# Mutating an antibody Fv against a PadR family regulator

The target was a PadR family transcriptional regulator from Actinomycetota, possibly a single domain of it. The binding site covered a helix, the neighbouring strands and their loops.

Target sequence: MSRASVVLAALSGDPTSTSDLYDRVGYGTLVRVGLVAYEAFRAELVSLSDAGLAEGETPDDGPTMWRLREAPASSDDA

Starting Fv: VH: QVQLVQSGAEVKKPGASVKVSCKASGYIFTNNYSHWVRQAPGQGLEWMGRIVENNGNTKYAPRLQDRVTMTRDTSTSTVYMELSSLRSEDTAVYYCARGYSSLTPMKYWGQGTTVTVSS VL: DVVMTQSPLSLPVTLGQPASISCKSSQSVLDYDGDARLNWFQQRPGQSPRRLIYEASLRSSGVPDRFSGSGSGTDFTLKISRVEAEDVGVYYCMQNLRFPYTFGQGTRLEIK

Computed backbone of the complex, before any changes:
Amino acid sequence: MSRASVVLAALSGDPTSTSDLYDRVGYGTLVRVGLVAYEAFRAELVSLSDAGLAEGETPDDGPTMWRLREAPASSDDA
Amino acid sequence: QVQLVQSGAEVKKPGASVKVSCKASGYIFTNNYSHWVRQAPGQGLEWMGRIVENNGNTKYAPRLQDRVTMTRDTSTSTVYMELSSLRSEDTAVYYCARGYSSLTPMKYWGQGTTVTVSS
Amino acid sequence: DVVMTQSPLSLPVTLGQPASISCKSSQSVLDYDGDARLNWFQQRPGQSPRRLIYEASLRSSGVPDRFSGSGSGTDFTLKISRVEAEDVGVYYCMQNLRFPYTFGQGTRLEIK
Repeated sequence: MSRASVVLAALSGDPTSTSDLYDRVGYGTLVRVGLVAYEAFRAELVSLSDAGLAEGETPDDGPTMWRLREAPASSDDA
Repeated sequence: QVQLVQSGAEVKKPGASVKVSCKASGYIFTNNYSHWVRQAPGQGLEWMGRIVENNGNTKYAPRLQDRVTMTRDTSTSTVYMELSSLRSEDTAVYYCARGYSSLTPMKYWGQGTTVTVSS
Repeated sequence: DVVMTQSPLSLPVTLGQPASISCKSSQSVLDYDGDARLNWFQQRPGQSPRRLIYEASLRSSGVPDRFSGSGSGTDFTLKISRVEAEDVGVYYCMQNLRFPYTFGQGTRLEIK
């Protein structure tokens, strides 16, 4: 299981903070994919956002909240 | 692979308007952040504004906001920038630049469109 | 507006030697989480800009690992560990925390 797939599986349509996603994945899984370092976990989220798979929003007075972005318009079924 | 292709060079007189297009080809999500950045000859980069493809929301640089309009056509993955009341100091290369996230801007760049404003 | 100030503006470098470019912002470009909204772009002669670095230190896909970014708050650095001929061009920092987004004035890297 890749780092990207682990992080994607933790995301949903509900906006969720970095720290809550980290806790949701869990230590054992984080060790297995090499994402125990919090900054590495956050970097994976940012990378997924840059790839268009996740969306991060930073409120003026709160942490960045992440959610799963919908699949591209040209889906695999097309 | 994603490519941004801009419309061709323009020569305009002062007072005219110009509309530049930027079409994406390849794998594109509908909720893209499209920016326009210009570069006068021999000068640095100036951010002009940004449009969100999904909902059409715009933010413009304050010094241009009275003259710039950005629009999009989501069905063709095309964004447009129109600059009115052209002056000689608007002579520049105009770039479109797109990213999937506001956190990670300008991942892809167009080839640039030269706009020359001369009397 | 957030003013981005680069130094040096002109940077002659011997091939194979390191290069370092400074970018300073007039106010913090850290978001609530302490993450920097700071980017670096390279513009080779006659070409469109290319993103090198986002969030101060994250390398864009396809960018060689001799490029690295660092810094926080108001003080940022782009380093090239060993300059190659293809690195000739102008380098810009840009902040994307506050509208309007603003670029530094550029640093021209040349081989001497």

Every structure and outcome here was computed, with no experimental measurement. Binder residues are marked HC (heavy chain) or LC (light chain), and unmarked residues belong to the target. Numbering is sequential along each chain.

## 1. LC Asp33Asn

LC Asp33, in CDR-L1, lay against Pro63 and hydrogen-bonded to Thr64. With the neutral amide there, computed binding went down. The mutant had no reliable pose, but since the side chains are similar in size, charge or hydrogen-bonding pattern probably mattered.

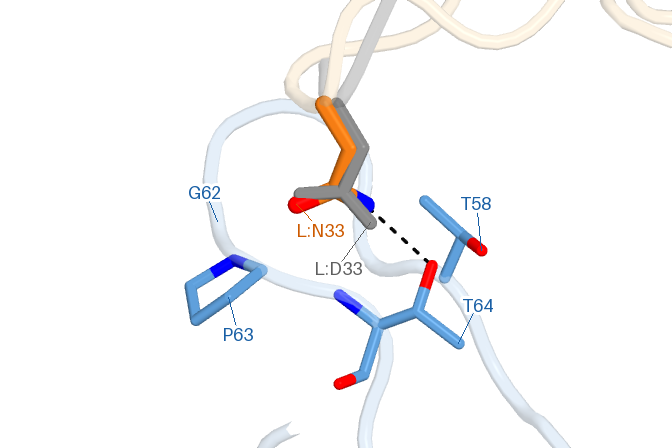
LC Asp33Asn near Pro63 and Thr64, with the old side chain gray, the new one orange and target residues blue. Throughout, dashed lines are the polar contacts of just the one model drawn; some don't hold up in repeat predictions, and the text doesn't count them.

## 2. HC Ser101Asp and LC Tyr32Ile

HC Ser101, in CDR-H3, hydrogen-bonded to Ser49, while LC Tyr32, in CDR-L1, covered Asp61, Gly62 and Pro63. The pair was inferior by the score. The complex could not be modelled with confidence, and neither mutation could be blamed alone.

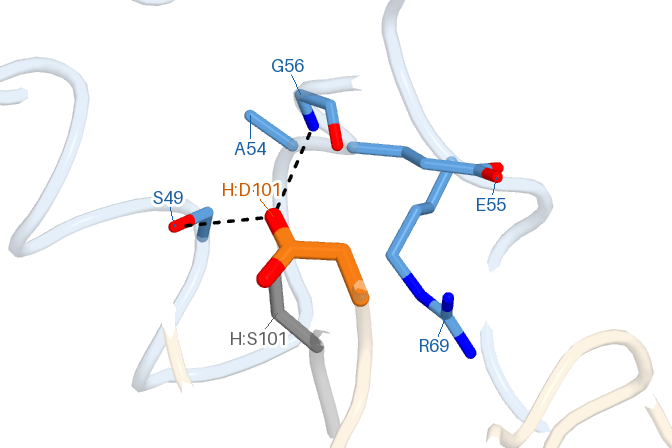
HC Ser101Asp with target Ser49, Glu55 and Arg69.

## 3. HC Asn31Lys

In CDR-H1, HC Asn31 hydrogen-bonded through its backbone to Arg69. Computed binding went up with lysine, and this mutant became the running best. The backbone bond persisted, while HC Phe29 lost contact with Pro72. The contacts did not explain the gain, though a positive charge may have suited this acidic target.

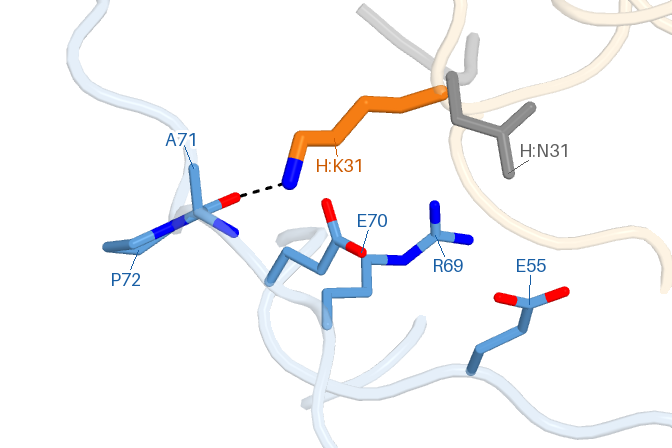
HC Asn31Lys with target Glu55, Arg69 and Glu70.

## 4. HC Gly26Tyr and LC Arg37Trp

HC Gly26, in CDR-H1, grazed Ser75. LC Arg37, in CDR-L1, hydrogen-bonded to Thr58 but sat near the similarly charged Arg42. The mutant was superior by the score, and both mutations were carried forward.

LC Trp37 rested on Thr58, while HC Tyr26 found no lasting partner. HC Phe29 gained packing against Gly52 and Arg69, and LC Asp33 lost a hydrogen bond to Thr64 but still held its backbone. Relief of charge repulsion was a plausible cause, although neither mutation was tested alone.

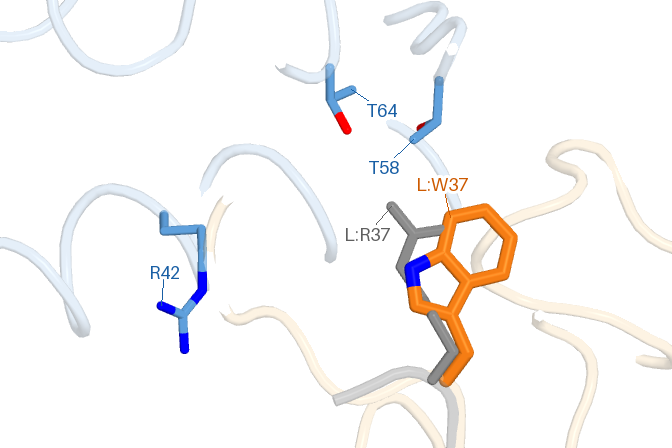
LC Arg37Trp with Arg42, Thr58 and Thr64.

## 5. HC Phe29Val, HC Thr104Tyr and HC Lys107His

In the running best, HC Phe29 touched Gly52, Arg69 and Pro72. From CDR-H3, HC Thr104 hydrogen-bonded to Asp50, and HC Lys107 bonded to its backbone and paired with its charge. Computed binding fell sharply. No dependable pose emerged, but disrupting the polar contacts around Asp50 or removing the ring could each have been costly.

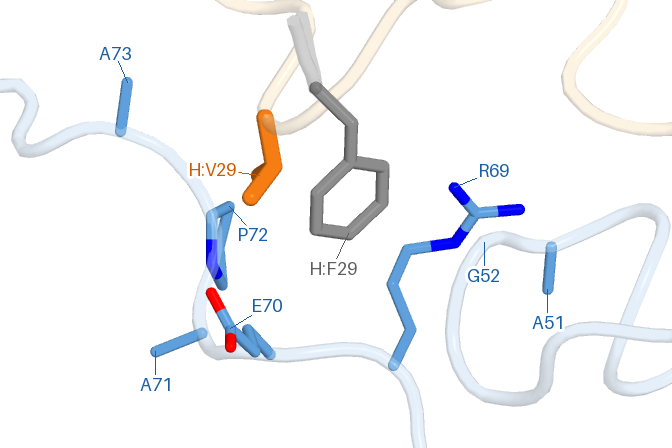
HC Phe29Val, laid onto the earlier pose, with Gly52, Arg69 and Pro72.

## 6. HC Tyr100Met and LC Tyr32Phe

HC Tyr100, in CDR-H3, lay against Ala51 and Gly52, its backbone bonded to Arg69. LC Tyr32 covered the loop from Asp61 to Pro63. By the score, this mutant was far inferior.

HC Met100 kept the backbone bond and touched Asp50 and Gly52, while LC Phe32 no longer reached Asp61. Packing also disappeared between HC Phe29 and Arg69, and between HC Ser101 and Ser49. The missing HC ring, the missing LC hydroxyl or both may have loosened the fit.

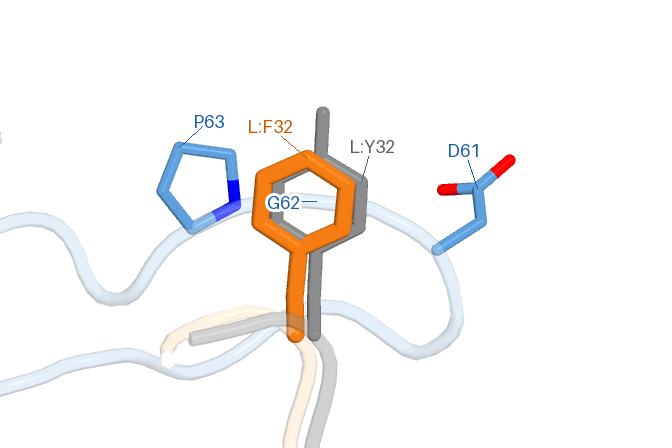
LC Tyr32Phe with Asp61, Gly62 and Pro63.

## 7. HC Tyr27Val and LC Asp33Ile

HC Tyr27, in CDR-H1, had no stable contact, whereas LC Asp33 touched Pro63 and bonded to the Thr64 backbone. Computed binding went down steeply, leaving the pose uncertain. Isoleucine's side chain cannot hydrogen-bond, which offered one explanation, though HC Tyr27 might also have supported its own loop.

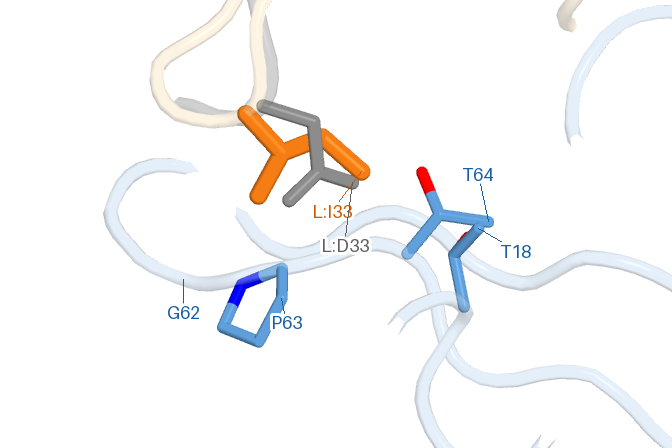
LC Asp33Ile, placed on the earlier pose, with Pro63 and Thr64.

## 8. LC Tyr32Ser

The ring of LC Tyr32 spanned Asp61, Gly62 and Pro63. Serine proved much inferior by the score. It only brushed Gly62, and LC Asp31 lost its packing against Thr58. This single mutation suggested that the target loop needed a partner with more reach.

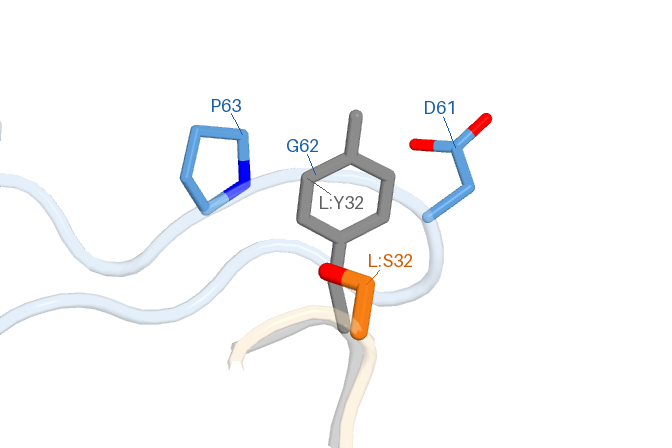
LC Tyr32Ser with Asp61, Gly62 and Pro63.

## 9. LC Tyr54Asn and LC Glu55Leu

The framework residue LC Tyr54 sat against Val46 and Asp50. LC Glu55, in CDR-L2, touched Val46 and formed a salt bridge with Arg42. Replacing both lowered computed binding.

LC Asn54 scarcely reached Val46, and LC Leu55 kept that contact without the bridge. Elsewhere, LC Asp33 regained a bond to Thr64 and HC Ser101 lost packing against Ser49. Reduced coverage of the helix and the lost charge pair were likely costs.

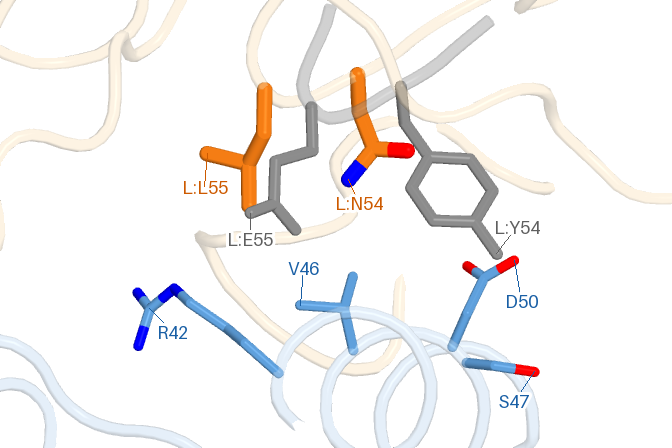
LC Tyr54Asn and LC Glu55Leu with Arg42, Val46 and Asp50.

## 10. HC Ser101Val

HC Ser101 nestled against Ser49 and hydrogen-bonded to it. Valine alone sent computed binding far down. There was no trustworthy pose to inspect, but a branched side chain lacking a hydroxyl probably suited this polar spot poorly.

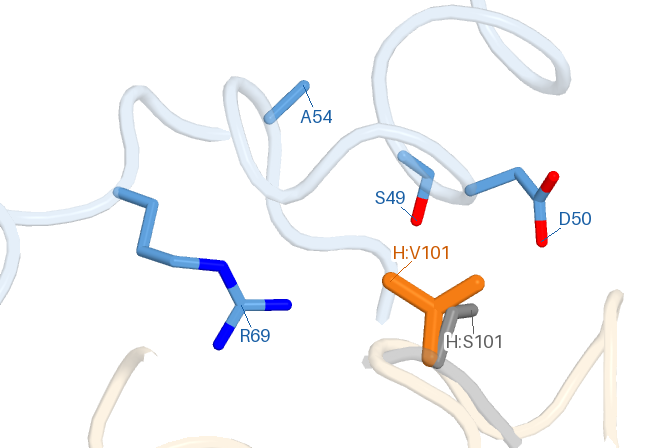
HC Ser101Val, overlaid on the earlier pose, with Ser49 and Asp50.

## 11. HC Tyr27Asn and HC Ser101Gln

HC Tyr27 lacked a consistent partner, while HC Ser101 held Ser49. The mutant was markedly inferior by the score and could not be placed reliably. Taken with the aspartate and valine mutants, it hinted that HC position 101 needed small size as well as polarity, although only valine was tested alone.

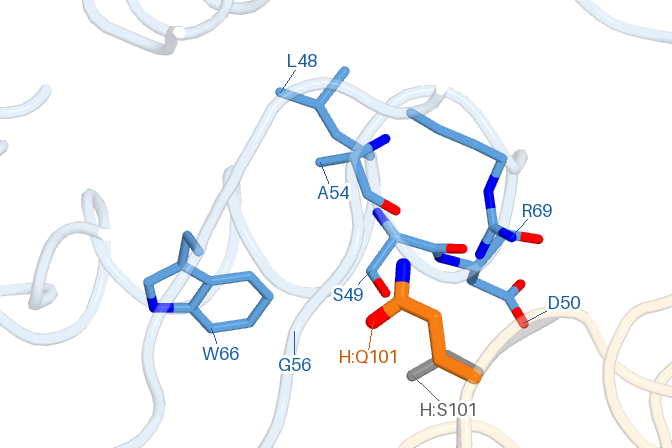
HC Ser101Gln, laid onto the earlier pose, with Ser49, Gly56 and Trp66.

## 12. LC Asp33Glu, LC Asp35Asn and LC Phe99Thr

LC Asp33 contacted Pro63 and the Thr64 backbone, and LC Asp35 formed a salt bridge with Arg42. LC Phe99, in CDR-L3, made no persistent contact. Computed binding rose, making this the running best.

LC Glu33 preserved the charge and contacts of aspartate. LC Asn35 still touched Arg42 without the bridge, LC Thr99 had no steady partner, and LC Glu55 lost contact with Val46. These changes did not account for the gain, and no single mutation could take the credit.

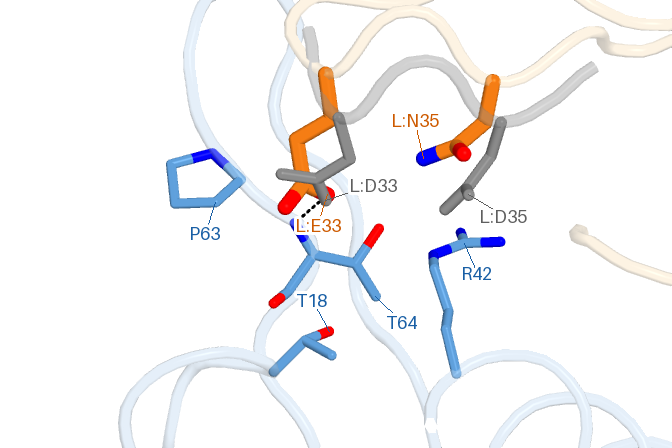
LC Asp33Glu and LC Asp35Asn with Arg42, Pro63 and Thr64.

## 13. HC Tyr100Trp, LC Tyr32Asn and LC Asn35Gln

HC Tyr100 touched Ala51 and Gly52, LC Tyr32 covered Asp61 to Pro63, and LC Asn35 met Arg42. Computed binding was essentially unchanged, so the running best stayed.

In a shifted pose, HC Trp100 kept the packing and made a backbone bond to Arg69. LC Asn32 hydrogen-bonded to the backbones of Pro59, Asp60 and Gly62, and LC Gln35 to Arg42, but HC Ser101 lost its bond to Ser49. The new polar contacts may have offset that loss and the missing LC ring.

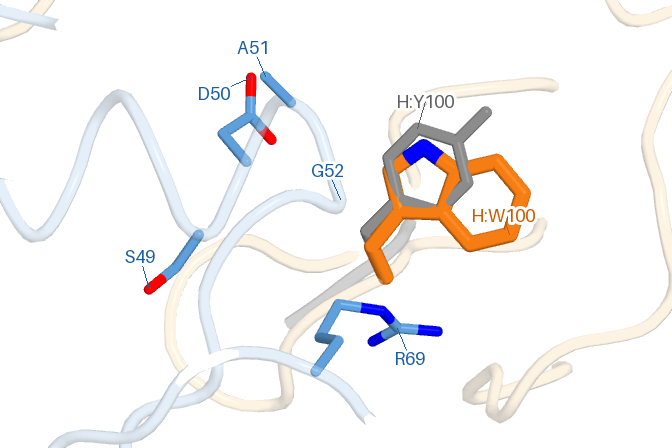
HC Tyr100Trp with Ala51, Gly52 and Arg69.

## 14. HC Phe29Tyr, HC Asn57Leu and HC Leu103Tyr

HC Phe29 lay against Gly52 and Arg69, and HC Leu103, in CDR-H3, against Trp66. HC Asn57, in CDR-H2, had no regular contact. The result was far inferior by the score, with no convincing pose. Either tyrosine might have crowded the interface, but the effects could not be separated.

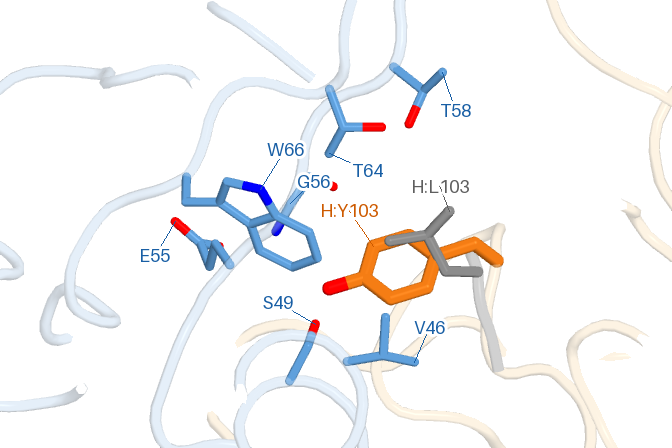
HC Leu103Tyr, placed on the earlier pose, with Gly56, Thr58 and Trp66.

## 15. LC Asp31Ser, LC Trp37Leu and LC Glu55Leu

LC Asp31, in CDR-L1, skimmed Thr58 and Thr64, LC Trp37 rested on Thr58, and LC Glu55 paired with Arg42. A large drop in computed binding followed, and the pose was unresolved. As in mutant 9, removing the acid facing Arg42 was a suspect, here alongside the loss of the tryptophan ring.

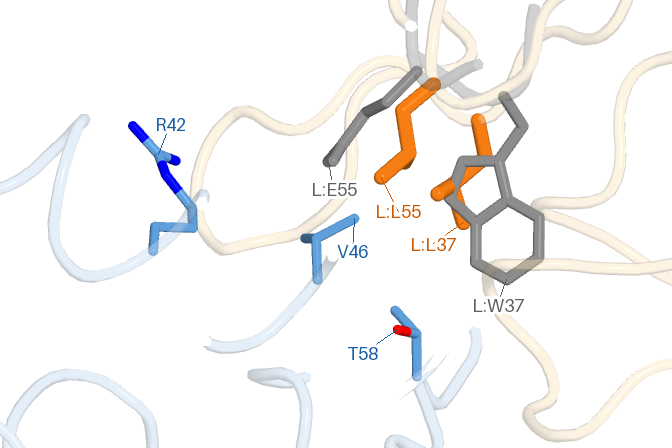
LC Trp37Leu and LC Glu55Leu with Arg42, Val46 and Thr58.

## The final design and what the target favored

Mutant 12 was the overall best, far superior to the start by the score. It carried HC Gly26Tyr, HC Asn31Lys, LC Asp33Glu, LC Asp35Asn, LC Arg37Trp and LC Phe99Thr. In its confidently modelled interface, HC Lys31 formed salt bridges with target Glu55 and Glu57, supporting the charge explanation for mutant 3.

Final Fv: VH: QVQLVQSGAEVKKPGASVKVSCKASYYIFTKNYSHWVRQAPGQGLEWMGRIVENNGNTKYAPRLQDRVTMTRDTSTSTVYMELSSLRSEDTAVYYCARGYSSLTPMKYWGQGTTVTVSS VL: DVVMTQSPLSLPVTLGQPASISCKSSQSVLDYEGNAWLNWFQQRPGQSPRRLIYEASLRSSGVPDRFSGSGSGTDFTLKISRVEAEDVGVYYCMQNLRTPYTFGQGTRLEIK

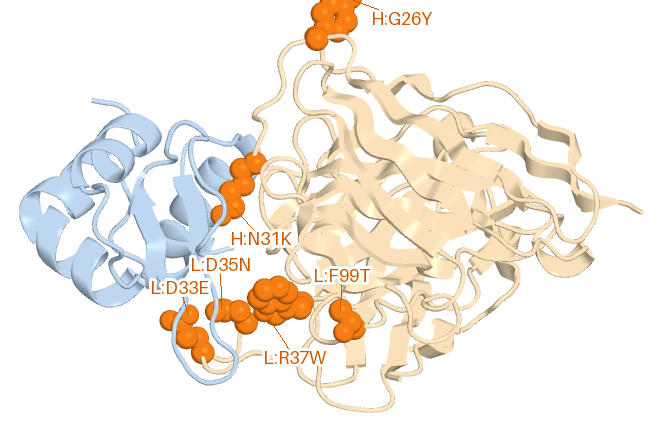
The final complex, with the target pale blue, the binder pale orange and side chains changed from the start as orange spheres.

On the heavy chain, the predictions favored a positive HC Lys31 near the acidic strand and a small, polar HC Ser101 against Ser49. Combined mutants gave less direct support for aromatic rings at HC 29 and HC 100 around Gly52, HC Leu103 on Trp66, and HC Thr104 and HC Lys107 as polar partners for Asp50.

On the light chain, they favored an acid at LC 33 by Thr64 and tyrosine at LC 32 over the Asp61 loop, although a hydrogen-bonding asparagine was tolerated there in one combination. With less certainty, they favored LC Trp37 on Thr58, LC Tyr54 on the helix and LC Glu55 opposite Arg42. The changes to avoid, by these predictions, were enlarging HC Ser101, shrinking LC Tyr32 to serine and neutralizing LC 33, and probably also stripping Asp50 of its partners or placing a positive charge beside Arg42.